Designing a nanobody against an acyl carrier protein

The surface covered by this nanobody was a mostly helical patch on an acyl carrier protein from Alphaproteobacteria. It combined hydrophobic methionine, valine and isoleucine side chains with aspartates and glutamates, some of them in an adjoining loop. All binding outcomes and structures described here came from computation, and none was measured in an experiment.

The target sequence, possibly one domain of the protein, was: MNMDTVSERMSRVMAAKMQVAPDRITSSARLDELGATSIDMVETIMALEDEFKVEIPDAAAEKFHTVGDVEAFLSSRERMKRESSETAPGPNLAR

The starting nanobody, a VHH of 124 residues, was: QVQLVESGGGLVQAGGSLTLSCVASGRTDGIRAMGWFRQAPGKEREFVAAIIRLFGVTNYADSVKGRFTISRDDAKNTVYLQMNSLKPEETAVYYCAASTNPRGITDREAYYYWGQGTQVTVSS

Folding the sequences together gives this model.
């Protein structure tokens, strides 16, 4: 089973959309220092929404300053999806 | 569904100015881009300007850059097109359009919702 991390999936999308080497995409990297224009950021946000199957509200996207900010948002959304699945009624009938 | 209603069209002398408005109503929470297109008689509908909700990113057709300005008022769900220094060849029906996807915002195929259009006539 391919268990790519949130960081690996995010970095792949960002590298493709911003046309930067993946090794420049570090948690502390500033988005504006990677050379991303406002149009590049819009396209990256959309590609991340597609990749992670989540909505990224404008209010959240406006607060992204570093790669780490994006990663934190995506990790939080992925955690919520797992927690929602784990709290669903499940195979607790053996009790 | 989304409804778009344009206003502000009319007759103006060459060199003059007009402001078009487009009010969006209905289920507007998914709209991420709005734009203006125009269609002169016998021609295909062509891109004029668009604005993406996130960061207010704008794009203009080369023929209108520096003369036209697109802007948005989120509180009113309204997009404006300020048209200055109008030329007779800009006589057309101007259409407001909206999309849930800001990709390809210069292409009319990217837009799902359309207004009925407002006539702009620029006399020489």
């Amino acid at each position: 089973m391919n268990m790519d991390t949130v960081s690996e999936r995010m970095s792949r999308v960002m590298a493709a959309k911003m046309q930067v080497a993946p090794d420049r995409i570090t948690s502390s990297a500033r988005l504006d220092e990677l050379g991303a224009t406002s149009i590049d950021m819009v396209e990256t946000i959309m590609a991340l929404e597609d990749e992670f199957k989540v909505e990224i509200p404008d209010a959240a996207a406006e607060k992204f300053h570093t790669v780490g900010d994006v990663e934190a948002f995506l990790s939080s959304r992925e955690r919520m999806k797992r927690e929602s699945s784990e709290t669903a009624p499940g195979p607790n009938l053996a009790r | 569904q989304v409804q778009l209603v344009e206003s502000g069209g009319g007759l103006v002398q060459a060199g003059g100015s007009l402001t078009l408005s487009c009010v969006a109503s209905g289920r507007t929470d998914g709209i991420r881009a709005m734009g203006w297109f125009r269609q002169a008689p016998g021609k295909e509908r062509e891109f004029v300007a668009a604005i993406i909700r996130l960061f207010g990113v704008t794009n203009y057709a080369d023929s209108v850059k520096g003369r036209f300005t697109i802007s948005r008022d989120d509180a009113k769900n309204t997009v404006y097109l300020q048209m200055n220094s109008l030329k007779p060849e800009e006589t057309a029906v101007y259409y407001c359009a909206a999309s849930t996807n800001p990709r390809g915002i210069t292409d009319r195929e990217a837009y799902y919702y359309w207004g009925q259009g407002t006539q702009v006539t620029v006399s020489s």

Residues are numbered sequentially along each chain, with no antibody numbering scheme. In the starting model, the binder's CDR2 loop laid Ile52, Leu54, Phe55 and Val57 against the target. Binder Arg32 in CDR1 formed a salt bridge with target Glu49, and binder Arg53 in CDR2 formed one with target Asp58. In CDR3, Pro102 rested on the target's Val42 and Met46, while Arg103 lay against Met46 and paired with the target's Asp50. Each step made one swap in the binder and compared it with the baseline, the best design up to that point.

The first step, p.Phe55Leu in CDR2, ranked far lower than the starting design. Phenylalanine had lain against the target's Met41 and Glu62, whereas the leucine variant could not be placed reliably on the target. Leucine is also hydrophobic, so the loss suggested a need for the size or flat face of the ring, which makes a good partner for methionine.

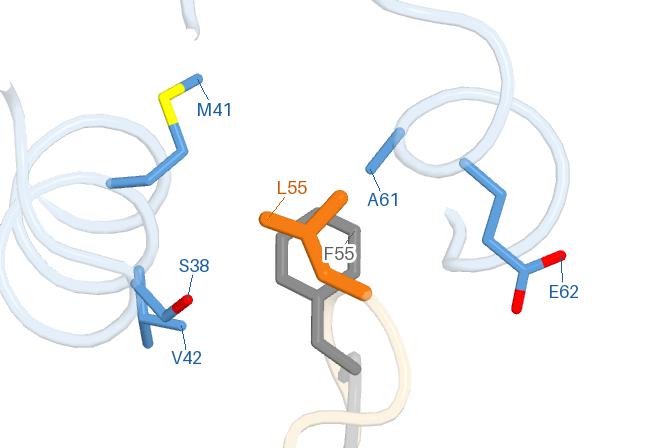
The p.Phe55Leu swap near target Ser38, Met41, Val42, Ala61 and Glu62, with the old side chain gray, the new one orange and target residues blue. The close-ups each come from a single predicted structure, whose polar contacts are dashed; only those that persist from model to model count as bonds in the text.

Next, p.Ile52Val in CDR2 underperformed in silico. Isoleucine had made a hydrophobic contact with the target's Val42, and with valine the binding position became uncertain. Valine keeps the branched shape but is one carbon shorter, so that extra reach probably mattered.

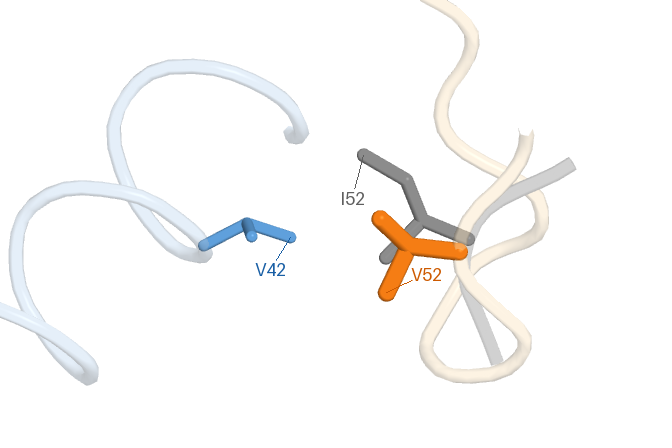
The p.Ile52Val swap beside target Val42.

The predicted effect of p.Gly56Ser, also in CDR2, was positive. Neither glycine nor serine touched the target consistently, so the contacts did not explain the gain. Serine allows less backbone freedom and may have steadied the loop between Phe55 and Val57. The Ser56 design became the baseline.

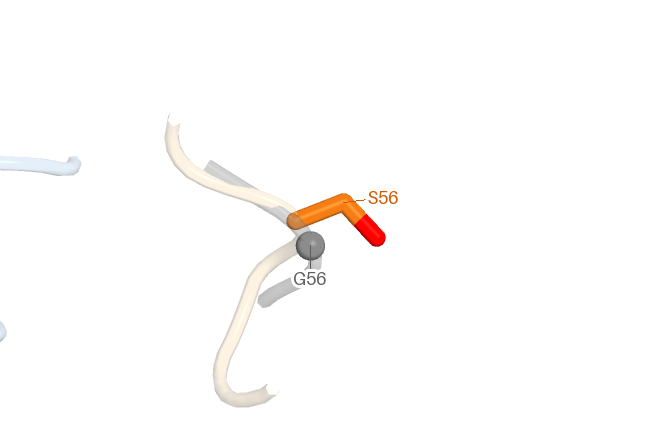
The p.Gly56Ser swap, with no target residue close enough to be drawn.

In CDR3, p.Pro102Glu ranked far below this baseline. Proline had rested on the target's Met46, but the glutamate variant gave no dependable model of the complex. The swap removed a rigid, nonpolar ring and brought a negative charge toward an acidic surface, where repulsion was a likely cost.

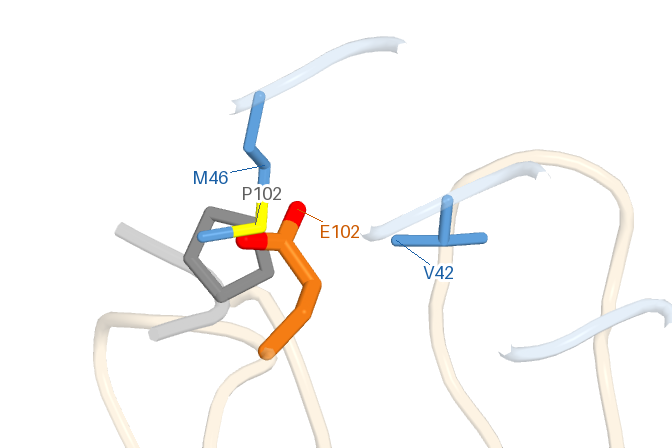
The p.Pro102Glu swap near target Val42 and Met46.

The swap p.Phe55Leu was then repeated with Ser56 in place, and its predicted effect was strongly negative. The ring's contacts with target Met41 and Glu62 again gave way to an uncertain placement. The same result in both backgrounds strengthened the inference that leucine could not fill the ring's role.

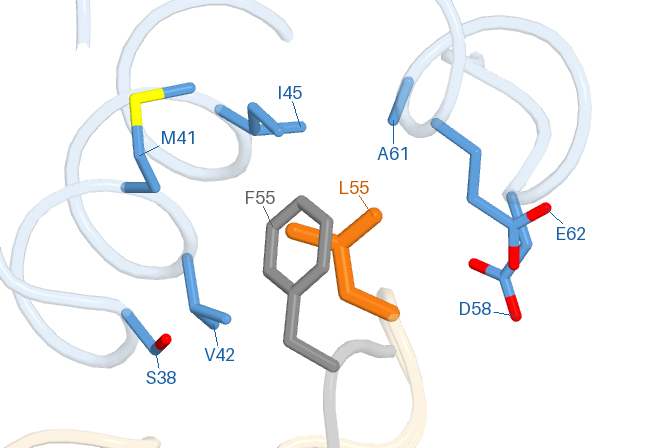
The p.Phe55Leu swap among target Ser38, Met41, Val42, Ile45, Asp58, Ala61 and Glu62.

In CDR1, p.Arg32Trp underperformed badly in silico. In this baseline the arginine formed salt bridges with the target's Glu49 and Glu55, and the tryptophan variant had no well-defined binding position. Tryptophan offers a large surface and a hydrogen-bond donor, but no positive charge to complement those carboxylates.

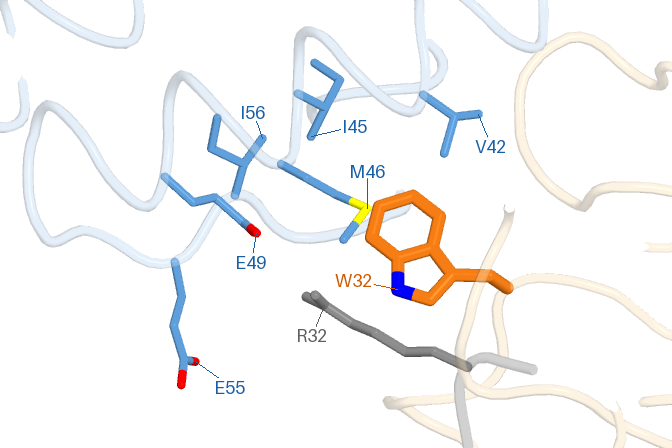
The p.Arg32Trp swap near target Val42, Ile45, Met46, Glu49, Glu55 and Ile56.

At the same position, p.Arg32Phe ranked much lower than the baseline. A nonpolar ring could not reproduce the salt bridges to target Glu49 and Glu55, and no trustworthy complex emerged. With a smaller aromatic faring like tryptophan, the missing charge looked a likelier cause than excess bulk alone.

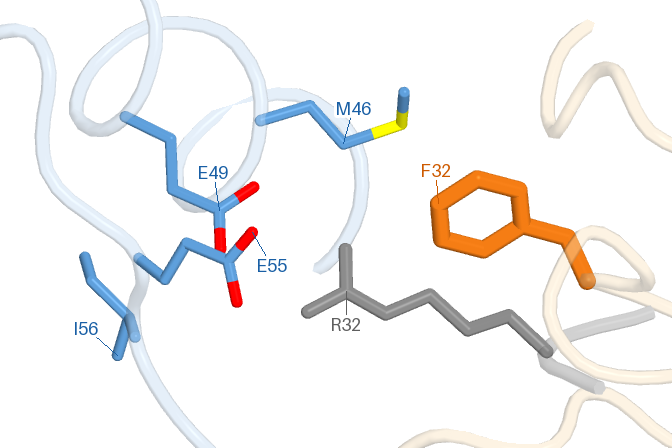
The p.Arg32Phe swap near target Met46, Glu49, Glu55 and Ile56.

For p.Arg32Asn, the predicted effect was large and negative. Arginine's pairing with the target glutamates was again replaced by an unresolved binding position. Asparagine can donate hydrogen bonds but is short and neutral, so polarity without reach or charge appeared insufficient.

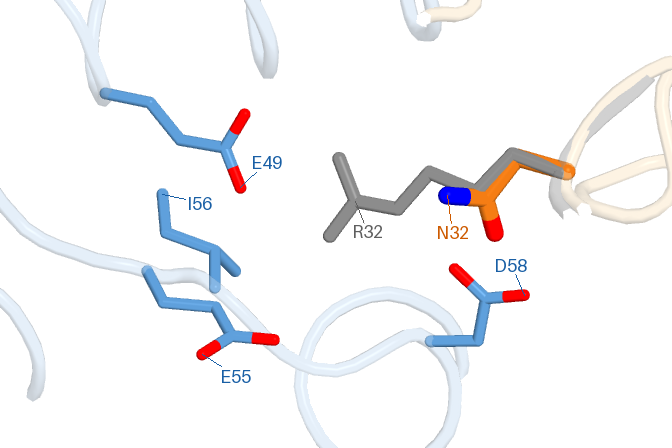
The p.Arg32Asn swap, overlaid on the earlier design's pose, near target Glu49, Glu55, Ile56 and Asp58.

The CDR3 swap p.Glu109Ser ranked about level with the baseline. Neither side chain kept up any contact with the target. Removing a negative charge might seem helpful against an acidic partner, but this one probably lay too far from the interface to matter. Glu109 was retained.

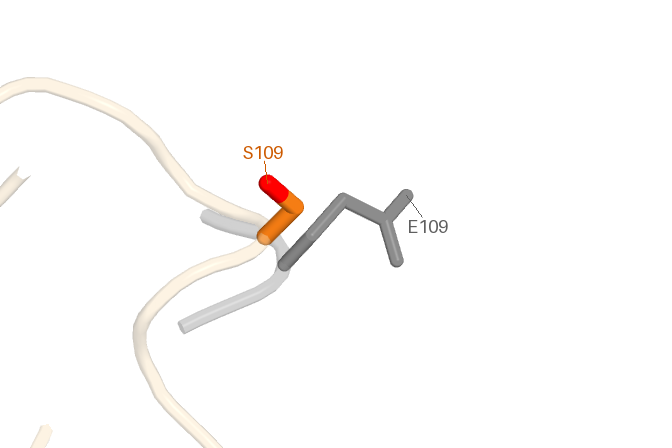
The p.Glu109Ser swap, with no target residue near enough to be shown.

Back in CDR2, p.Leu54Asn underperformed in silico by a wide margin. Leucine had nestled against the target's Val42, Asp58 and Ala61, while the asparagine variant could not be positioned with confidence. The two side chains branch alike, but an amide gives up favorable contacts with water when it lies against nonpolar groups, which may explain the loss.

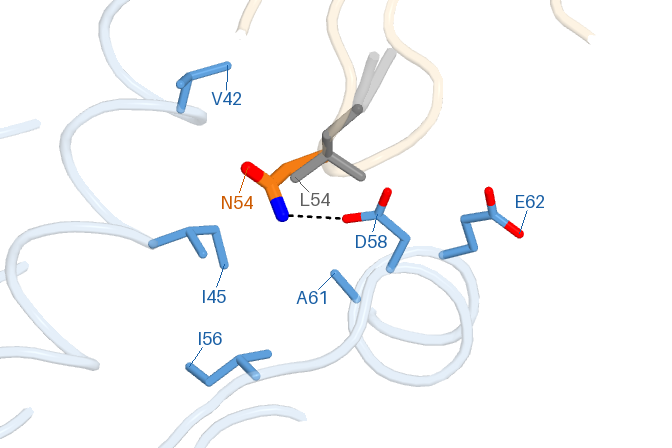
The p.Leu54Asn swap among target Val42, Ile45, Ile56, Asp58, Ala61 and Glu62.

With p.Pro102Tyr, the design ranked lower. Tyrosine kept proline's contact with target Met46, reached target Val42 and formed a hydrogen bond with target Asp58. Elsewhere, however, binder Phe55 lost its contact with target Glu62. The larger ring may have shifted the neighboring loop, a reminder that local gains need not improve the whole interface.

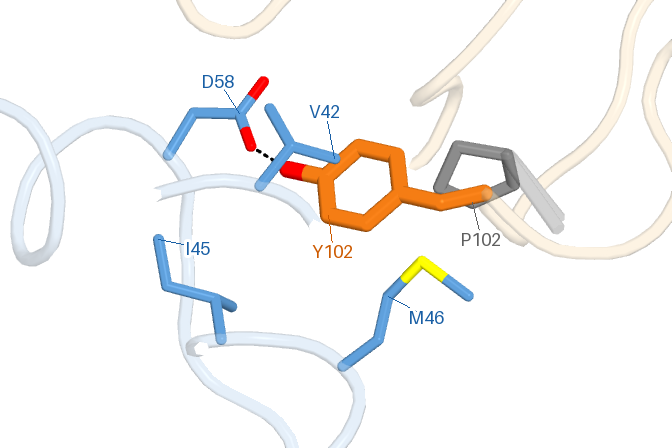
The p.Pro102Tyr swap near target Val42, Ile45, Met46 and Asp58.

A strongly negative predicted effect followed p.Leu54Asp. Leucine's fit against target Val42, Asp58 and Ala61 was replaced by no reliable placement at all. Aspartate shares asparagine's poor match to nonpolar neighbors, and its charge would probably also be repelled by the target's Asp58.

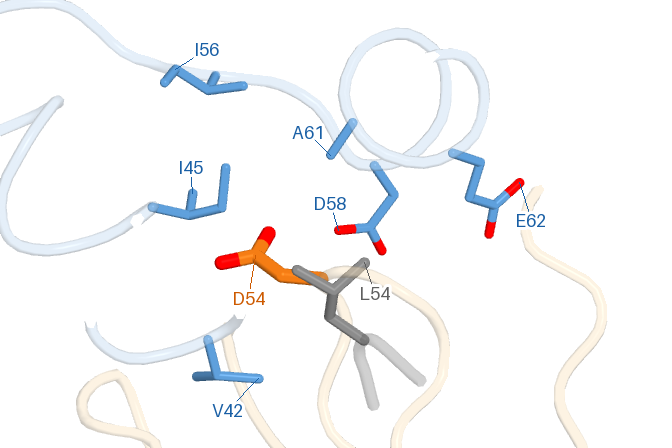
The p.Leu54Asp swap among target Val42, Ile45, Ile56, Asp58, Ala61 and Glu62.

The swap p.Leu54Ile ranked far lower than the baseline. Isoleucine matches leucine in size and hydrophobicity, yet the contacts with target Val42, Asp58 and Ala61 gave way to an uncertain complex. Isoleucine branches closer to the backbone, so the results at this position together suggested a need for both leucine's nonpolar character and its shape.

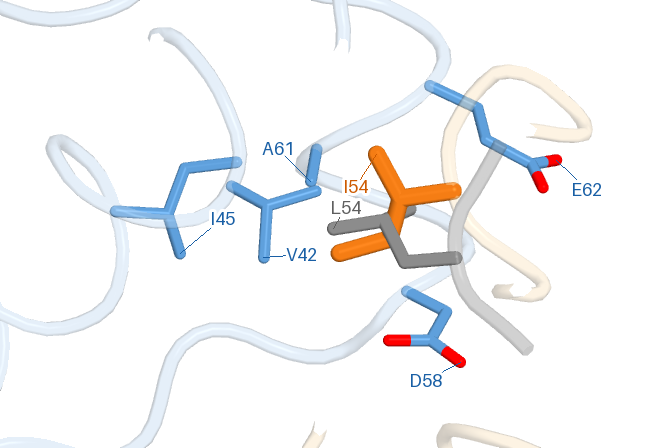
The p.Leu54Ile swap among target Val42, Ile45, Asp58, Ala61 and Glu62.

In CDR3, p.Pro102Arg outperformed the baseline in silico. Arginine preserved the contact with target Met46, added salt bridges with target Glu49 and Asp58, and formed a hydrogen bond with the backbone of target Ile56. Binder Arg53 lost its own salt bridge to Asp58 in the process. A long hydrocarbon stem with a positive tip plausibly suited this border between hydrophobic and acidic surface better than proline, glutamate or tyrosine had. The new baseline carried Ser56 and Arg102.

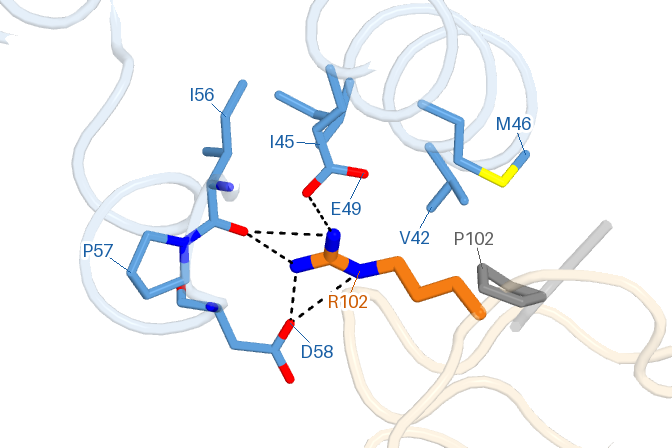
The p.Pro102Arg swap near target Val42, Ile45, Met46, Glu49, Ile56, Pro57 and Asp58.

Against that design, p.Arg32His ranked lower. Arginine had formed salt bridges with target Glu49 and Glu55 and also lain against Glu55, whereas histidine only grazed the target's Glu55 and Asp58. Being shorter and mostly uncharged at neutral pH, it probably could not sustain the pairing. The drop was milder than for earlier swaps here, although the baseline also differed.

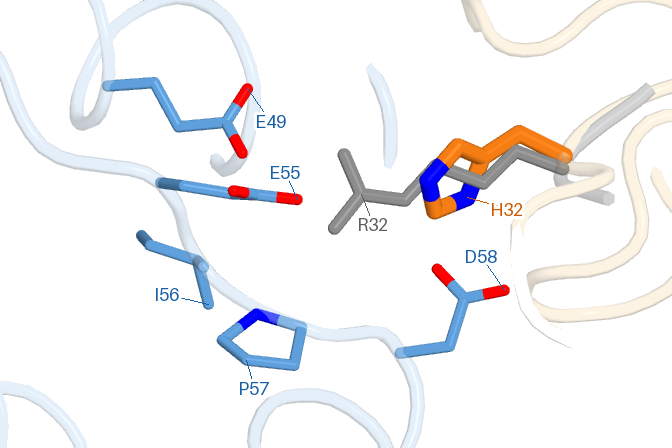
The p.Arg32His swap near target Glu49, Glu55, Ile56, Pro57 and Asp58.

The predicted effect of p.Arg53Leu in CDR2 was positive. By then Arg53 only brushed the target's Asp58, and leucine did the same, so no new contact explained the gain. With binder Arg102 already paired to Asp58, removing a redundant positive charge nearby may have eased repulsion within the binder. Leu53 joined Ser56 and Arg102 in the baseline.

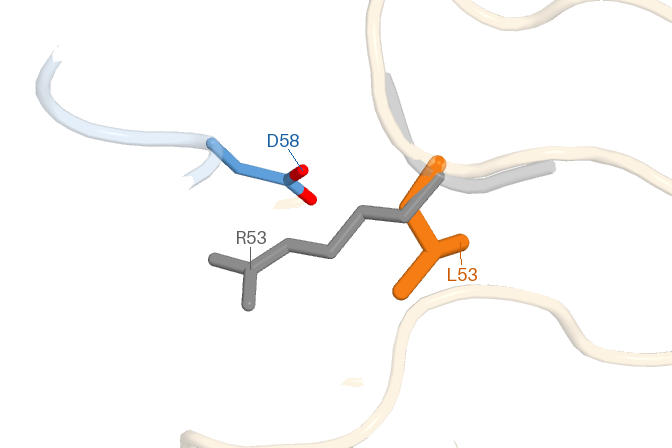
The p.Arg53Leu swap beside target Asp58.

Further along CDR2, p.Val57Tyr underperformed sharply in silico. Valine had sat against the target's Ser38 and Ile39, but tyrosine kept only Ile39. Binder Arg32 regained a salt bridge with target Glu49, absent in this baseline, while binder Leu54 lost contact with target Val42. The bulky ring may have pushed CDR2 out of its close fit, at a cost the salt bridge did not offset.

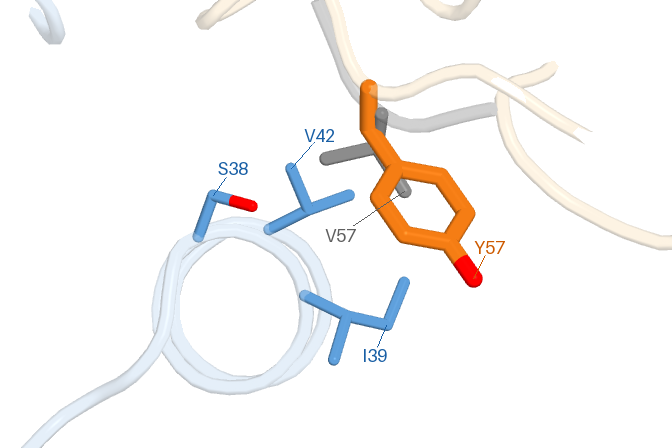
The p.Val57Tyr swap near target Ser38, Ile39 and Val42.

The swap p.Arg32Pro ranked well below the baseline, with a large negative predicted effect. The salt bridge to target Glu55 disappeared, and proline made only a glancing contact with target Asp58. Binder Arg103 picked up a salt bridge with target Glu49, but binder Leu54 came away from target Val42 and Ile45. Like every other replacement here, proline lacked arginine's long, charged side chain, and it may also have distorted CDR1.

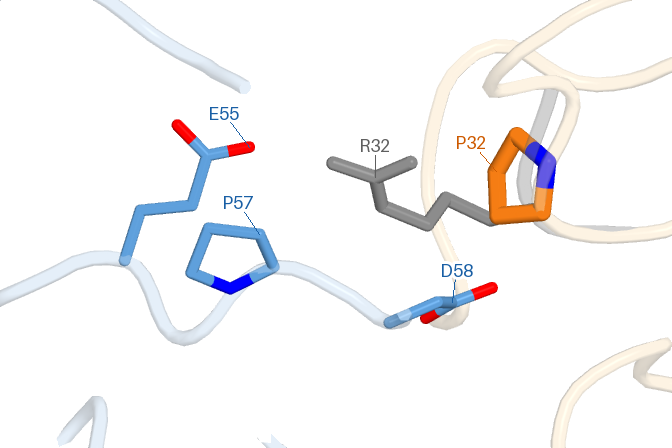
The p.Arg32Pro swap near target Glu55, Pro57 and Asp58.

With p.Arg102Gln, the design ranked far lower. Glutamine still lay against target Met46 but lost the salt bridges to target Glu49 and Asp58 and the hydrogen bond to the target's Ile56 backbone. Binder Leu54 also lost its contacts with target Val42 and Ile45. This suggested that arginine's charged tip helped hold the wider interface in place, which a shorter, neutral amide could not do.

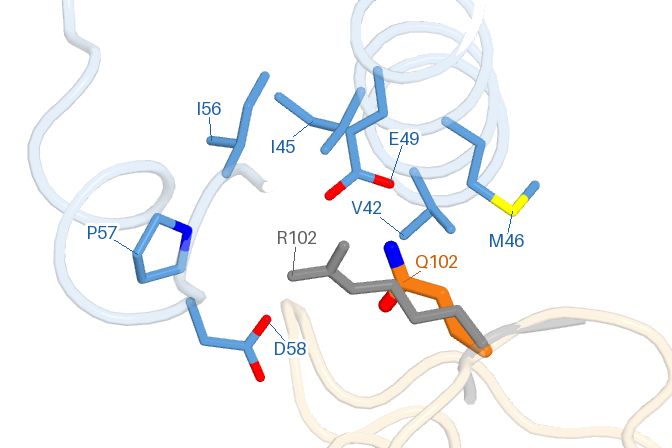
The p.Arg102Gln swap near target Val42, Ile45, Met46, Glu49, Ile56, Pro57 and Asp58.

The best design overall carried p.Arg53Leu, p.Gly56Ser and p.Pro102Arg. It ranked far higher than the starting nanobody, although its predicted interface was only moderately confident.

Its sequence was: QVQLVESGGGLVQAGGSLTLSCVASGRTDGIRAMGWFRQAPGKEREFVAAIILLFSVTNYADSVKGRFTISRDDAKNTVYLQMNSLKPEETAVYYCAASTNRRGITDREAYYYWGQGTQVTVSS

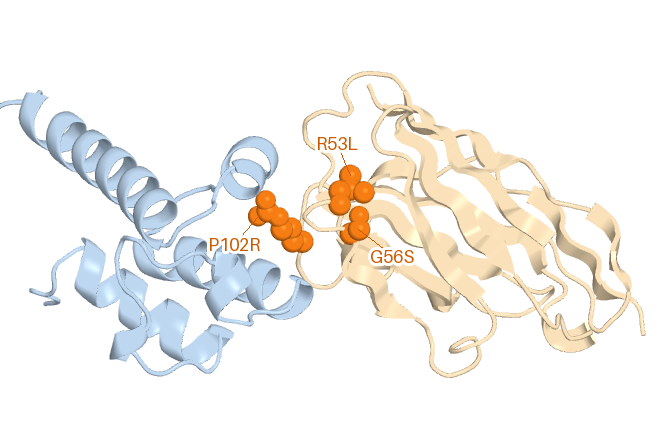
The whole final complex, with the target pale blue, the binder pale orange and the side chains that differ from the start as orange spheres.

Taken together, the predictions favored closely fitting hydrophobic side chains in CDR2. In the final model, binder Ile52 met target Val42, and Leu54 lay against target Val42, Ile45, Asp58 and Ala61. The Phe55 ring covered target Met41 and Val42, and the compact Val57 sat on target Ser38 and Ile39. Ser56 and Leu53 were also preferred, with little or no direct contact, the latter tested only with Arg102 present.

For the target's acidic residues, the predictions favored long, positive side chains within direct reach. Binder Arg32 paired with target Glu55, and Arg102 engaged target Glu49, Asp58 and the Ile56 backbone while resting on Met46. Binder Arg103, which was never varied, paired with target Asp50 and contacted both the side chain and backbone of Met46. The changes to avoid, by these predictions, were losing the arginine at binder position 32 or 102, placing an acid at 54 or 102, shrinking 52 or 55, making 54 polar or altering its branching, and putting a bulky ring at 57.